# Substitutions in a minibinder against a methionine sulfoxide reductase

A tryptophan on one of the target's loops sits among phenylalanines, glycines and arginines at the site examined here. The target is a bacterial peptide-methionine (R)-S-oxide reductase, and the binder is a helical minibinder of 92 residues. All structures and outcomes below were predicted by computer, and none was tested in the laboratory.

Target sequence: MKTFKQIILSFSLLLISANASELNWDKTQLKPLNYEEKRVILNKGTERAFTGKYDKFYEKGTYVCKQCGNPLYKSSSKFNSGCGWPAFDDEIDGAVKRVPDAWRTEIVCARCGGHLGHVFEGEGFTATNTRHCVNSISMEFIPETNHKK

Starting binder sequence: MSEEEKKIKQRKKNRKAISKLGKEYVKEDDKLIKKLLKKAKDKEKLMKKIDKLNDIFNEAAENPDITPEEYKKLHKKLFDSMLEAYEELVKE

Here is the predicted structure of the unmutated complex.
């Protein structure tokens, strides 16, 4: 277990990193959110299980942050966890920030801080041993645009 | 088969059963919520209470090793709590 000084320093470094990410993007380009989007994305609510648009959805493409458009997950990382929310076993590099949340670990968009859901380690569903459990309403799906000619 | 492999296999089996239950429970919940909202004087206040109850239920149901029996018990608590929330609002 880290010493008290190491814990405080680690917390301070996390805050500095989060602030730097926020400074590198233009908040005037945030998409307006409806009531349910605000409840989940801004106020950290959770979409009802088994009701999300992307729960049983496996089309090829990219999932971006609903609020700011930051690319978050590739469809190739999506898997069926059976838990009632979209599950991903890896993120697009640097797209997601982890925040302590009691016994769980919250995940947020690294660019705008919008709530995504929670991440779980060690469950054994895939080789990465990681499950990003993500609210559909926190994401927008962008289909693969490489049209075959 | 290792104990880890047995645990993962059981976890996957449980999640299949829970997925089937959850899809039916959504239908039951929608029927109740529609009925309560039709009767409620303050629909916004009732929905805020229901949203909080759903968040508590979802957090408890995120346990990766939850059994179908535990899931049924959690859903019964959610369903009963929505009724209680409505009844408390009527008394206000």
């Amino acid at each position: 277990m880290k010493t008290f000084k190491q814990i405080i320093l680690s917390f301070s470094l996390l805050l500095i990193s989060a602030n730097a990410s926020e400074l590198n993007w233009d908040k005037t380009q945030l998409k307006p959110l409806n009531y349910e989007e605000k409840r989940v994305i801004l106020n950290k609510g959770t979409e009802r299980a088994f009701t999300g648009k992307y729960d049983k959805f496996y089309e090829k493409g990219t999932y971006v942050c609903k609020q700011c458009g930051n690319p978050l997950y590739k469809s190739s990382s999506k898997f069926n966890s059976g838990c009632g929310w979209p599950a991903f076993d890896d993120e697009i590099d640097g797209a997601v920030k982890r925040v302590p949340d009691a016994w769980r670990t919250e995940i947020v968009c690294a660019r705008c801080g919008g709530h995504l859901g929670h991440v779980f380690e060690g469950e054994g569903f895939t080789a990465t041993n990681t499950r990003h459990c993500v609210n559909s309403i926190s994401m927008e799906f962008i289909p693969e645009t490489n049209h075959k000619k | 088969m290792s104990e880890e492999e047995k645990k993962i296999k059981q976890r996957k089996k449980n999640r299949k059963a829970i997925s089937k239950l959850g899809k039916e429970y959504v239908k039951e919940d929608d029927k109740l919520i529609k009925k309560l909202l039709k009767k409620a004087k303050d629909k916004e206040k009732l929905m805020k209470k229901i949203d909080k109850l759903n968040d508590i239920f979802n957090e408890a149901a995120e346990n990766p090793d939850i059994t179908p029996e535990e899931y049924k018990k959690l859903h019964k608590k959610l369903f009963d709590s929505m009724l209680e929330a409505y009844e408390e609002l009527v008394k206000e």

The binder's first helix lay along the target's F50, G82 and F125, while its second ran past the target's R39, T46, W85 and R104. Each substitution was made on the best design so far and compared with it.

## 1. E62K

E62K made predicted binding far weaker and was dropped. The glutamate, in the second helix, had formed a salt bridge with the target's R104 and rested against W85 and F120. Lysine kept W85 and gained a hydrogen bond to the target's H118, but lost F120 and put a positive charge beside R104. Turning attraction into repulsion probably outweighed the new bond.

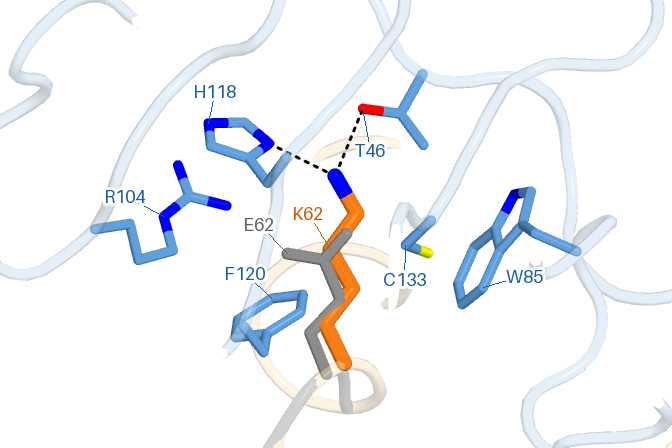
E62K near the target's W85, R104, H118 and F120, with the old side chain gray, the new one orange and target residues blue. These views use one predicted model apiece and draw its polar contacts as dashes; the text goes by what most predictions agree on, which may be fewer bonds.

## 2. K12L

Predicted binding was weaker with K12L, so lysine stayed. Both side chains packed from the first helix against the target's F125. Leucine might seem a natural partner for an aromatic ring, but it added no contact, and the interface offered no clear reason for the decline.

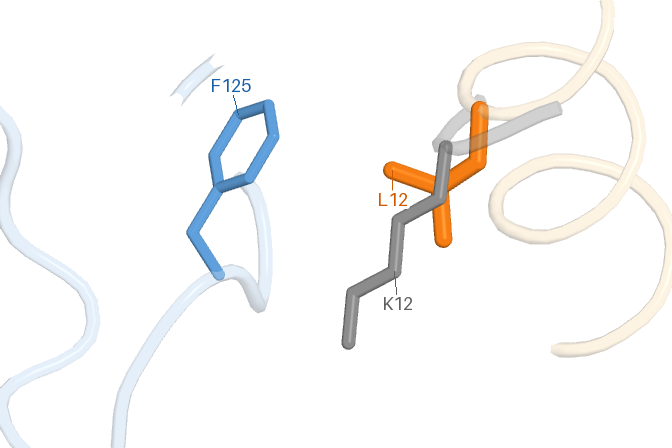
K12L beside the target's F125.

## 3. V26W

V26W was predicted to weaken binding and was not kept. Valine in the first helix touched the target's F50 and T51, and tryptophan reached only those same residues. The larger ring may have been harder to accommodate where valine already fitted.

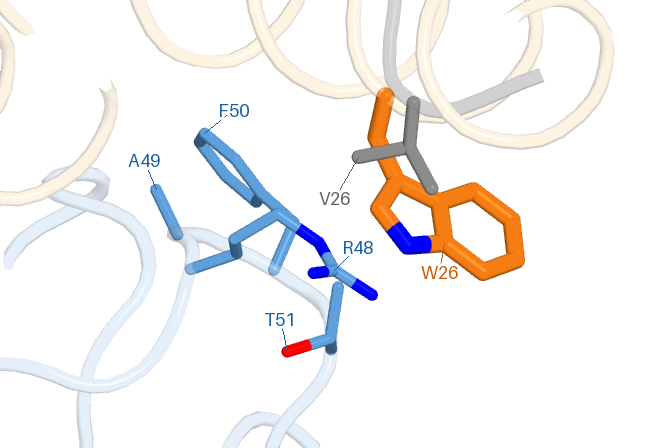
V26W with the target's R48, A49, F50 and T51.

## 4. D30Y

D30Y gave weaker predicted binding and was set aside. The aspartate, further along the first helix, had made a salt bridge with the target's R48. Tyrosine packed against R48 and T51 instead, and the binder's E59 gained packing on the target's W103. The extra packing apparently could not replace the charge pair.

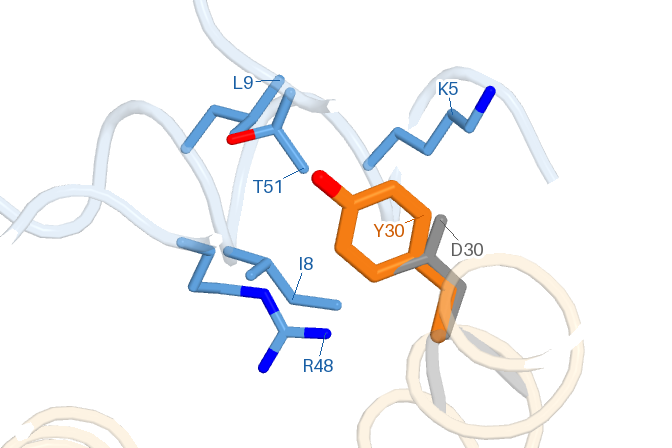
D30Y near the target's R48 and T51, with the old binder laid onto the new pose.

## 5. K23V

K23V left predicted binding about the same and was not adopted. Valine preserved the first helix's contact with the target's F50 and removed a positive charge near the target's K56. Elsewhere, the binder's A61 gained contact with the target's W85, while its D55 lost the salt bridge to R39. These and other shifts may have offset one another.

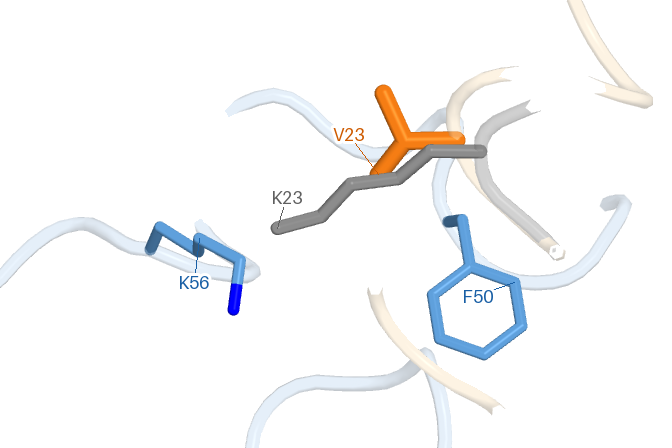
K23V beside the target's F50 and K56.

## 6. S19V

With S19V, predicted binding was far weaker, and serine was retained. Serine in the first helix had touched the target's F50, and valine touched G82 as well. The contacts did not explain so large a loss, though a branched, nonpolar side chain may sit poorly here.

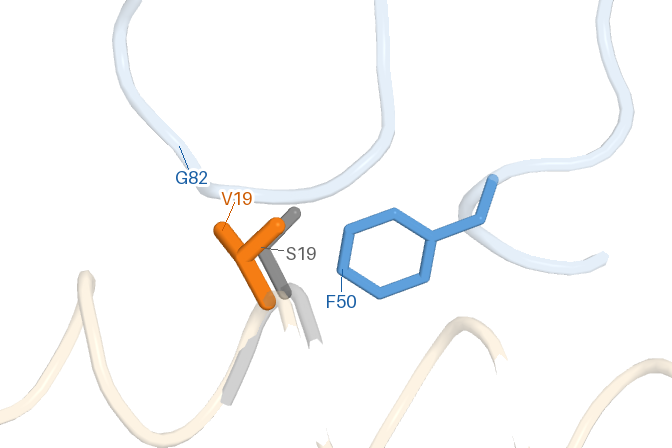
S19V with the target's F50 and G82.

## 7. N54K

N54K was predicted to weaken binding greatly and was discarded. Asparagine in the second helix had packed against the target's R48, whereas lysine held no consistent contact with the target. The binder's V26 picked up R48, but a positive side chain was probably a poor neighbor for that arginine.

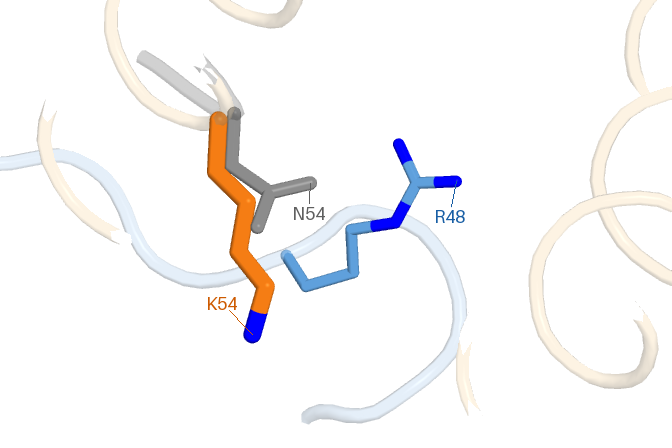
N54K near the target's R48.

## 8. K12M

K12M led to weaker predicted binding, so lysine again stayed. Methionine still lay against the target's F125, while the binder's E62 lost its contact with the target's F120. Since leucine had also fared worse, lysine's charged tip may contribute something that packing on F125 does not.

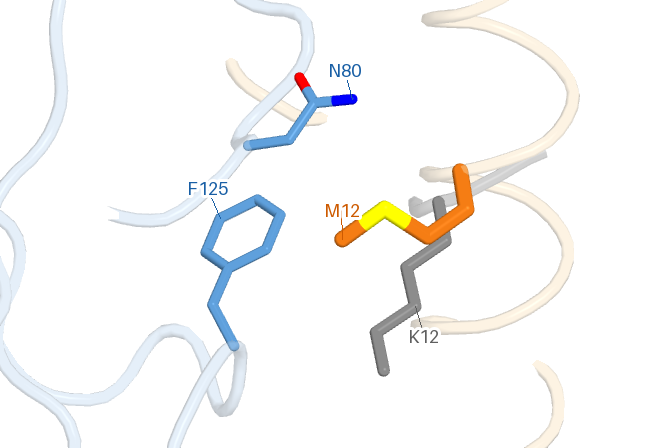
K12M with the target's N80 and F125.

## 9. S19E

Predicted binding was stronger with S19E, which became the best design so far. Glutamate kept serine's contact with the target's F50, reached G82 and formed a salt bridge with K56. The binder's K12 and N54 also gained hydrogen bonds to the target backbone, at G124 and T46 respectively.

Valine had reached G82 too, so that contact alone could not account for the gain. Glutamate's charge and flexibility are likelier reasons, although the K56 bridge was absent from the final model.

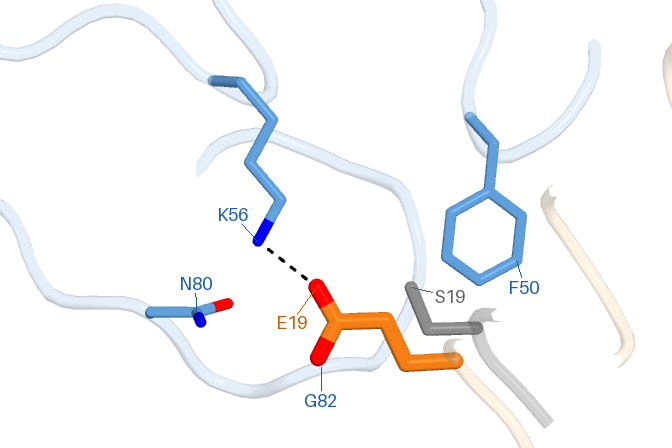
S19E among the target's F50, K56, N80 and G82.

## 10. N58S

N58S was predicted to strengthen binding and was carried forward with E19. Asparagine and serine both packed from the second helix against the target's T46 and W85. With the partners unchanged, one plausible reading is that the smaller side chain let the helix settle more comfortably against them.

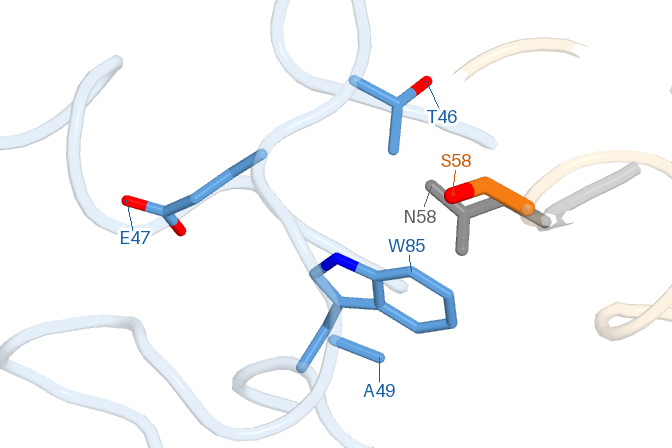
N58S with the target's T46, E47, A49 and W85.

## 11. E59D

Predicted binding weakened with E59D, and glutamate remained. From the second helix, glutamate had hydrogen-bonded to the target's W103, packed against W103 and R104, and formed a salt bridge with R104. Aspartate, one carbon shorter, kept only the salt bridge. This suggested that reach mattered here as well as charge.

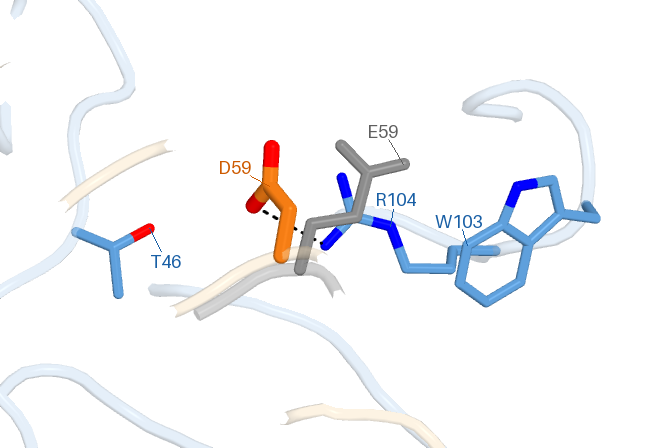
E59D near the target's T46, W103 and R104.

## 12. S58F

S58F produced far weaker predicted binding and was dropped. Phenylalanine kept the target's W85 but traded T46 for R48 and A49, and the binder's N54 lost its hydrogen bond to the T46 backbone. Serine had fared better than asparagine, and phenylalanine much worse than serine, a pattern consistent with limited room.

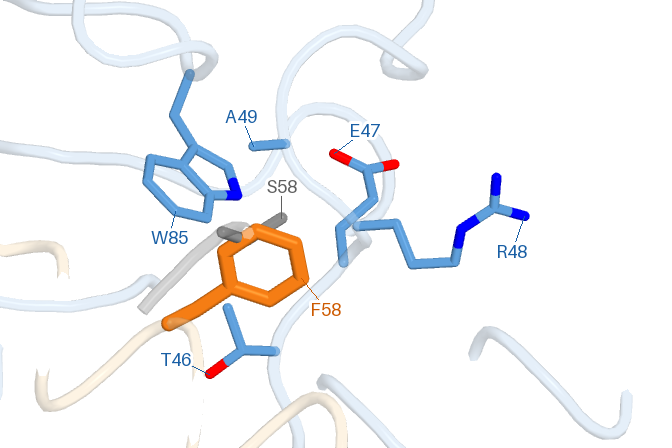
S58F with the target's T46, R48, A49 and W85.

## 13. N63Q

N63Q gave stronger predicted binding and joined E19 and S58 in the best design so far. Asparagine, in the loop after the second helix, had only grazed the target's W103, while the longer glutamine packed against it. That added reach probably explained the gain, which came even as the binder's R15 lost contact with the target's F125.

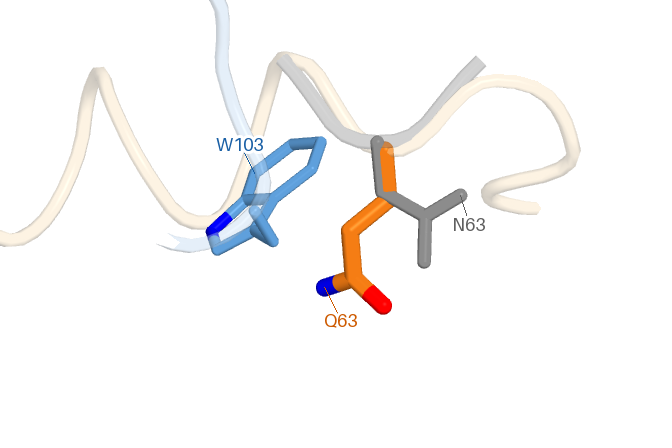
N63Q beside the target's W103.

## 14. Y71V

Y71V was predicted to weaken binding and was not retained. Tyrosine in the third helix had just brushed the target's F50, and valine made no lasting contact with the target. So marginal a contact explained little, and the tyrosine may also have supported the binder's own fold.

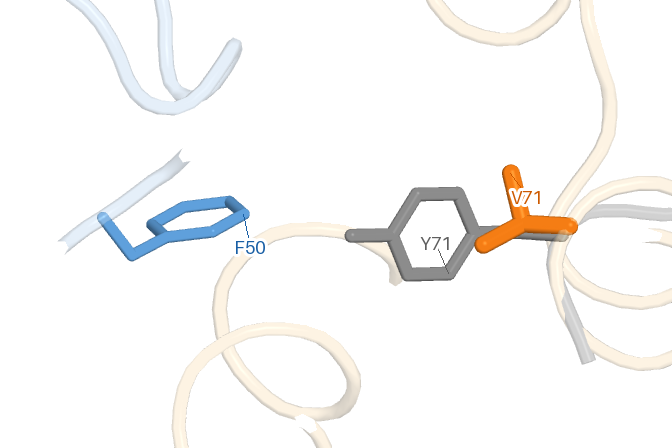
Y71V near the target's F50.

## 15. N54F

Predicted binding was essentially unchanged by N54F, so asparagine was kept. Phenylalanine packed against the target's R48 but gave up the hydrogen bond to the T46 backbone, and the binder's D55 lost contact with the target's G45. A ring against arginine may have compensated. Unlike lysine earlier, both neutral side chains stayed in touch with R48.

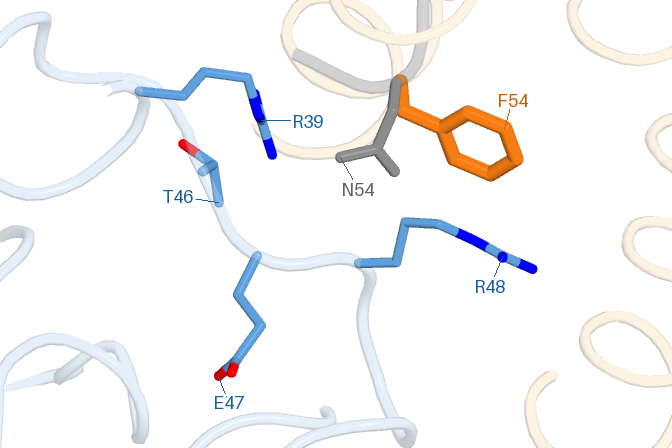
N54F with the target's R39, T46, E47 and R48.

## 16. Q10E

Q10E made no appreciable difference to predicted binding and was not taken forward. Neither side chain at this first-helix position had a stable contact with the target. The binder's R15 no longer lay close to the target's R131, but easing that like-charge pairing brought no evident benefit.

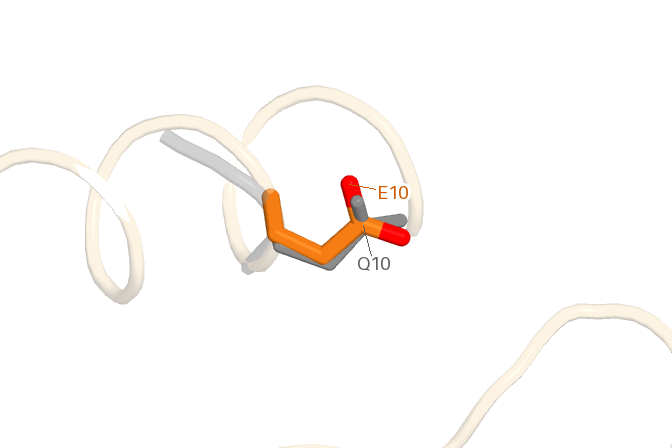
Q10E, with no target residue close enough to be drawn.

## The final design

The best design overall was S19E + N58S + N63Q, from design 13. Its predicted binding was far stronger than that of the starting binder, and its interface was modelled with confidence.

Final binder sequence: MSEEEKKIKQRKKNRKAIEKLGKEYVKEDDKLIKKLLKKAKDKEKLMKKIDKLNDIFSEAAEQPDITPEEYKKLHKKLFDSMLEAYEELVKE

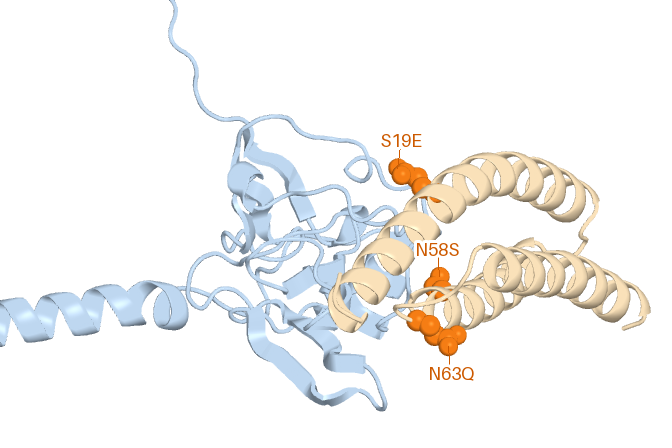
The final complex, with the target pale blue, the binder pale orange and the side chains of S19E + N58S + N63Q as orange spheres.

## What this target wants from a binder

The predictions favored acidic side chains facing the target's arginines: binder D30 against R48, and E59 and E62 against R104, with glutamate's length preferred at 59. The binder's D51 and D55 paired with the target's R39, though neither was varied. Glutamate was also favored at binder position 19, beside the target's F50 and G82.

Around the target's tryptophans, the predictions favored a small serine at binder position 58, against W85, and a glutamine at 63, long enough to meet W103. Binder position 54 accepted either asparagine or phenylalanine against the target's R48. The binder's V26, lying on the target's F50, and K12, lying on F125, were best left alone, as was its Y71. Its I8, R11 and R15 completed the first helix's contacts but went untested.

The changes to avoid, by these predictions, were positive charge at binder positions 54 and 62, bulky rings at 26, 30 and 58, valine at 19, and leucine or methionine at 12. Although the site was rich in aromatic residues, no substitution that added a hydrophobic side chain was predicted to strengthen binding.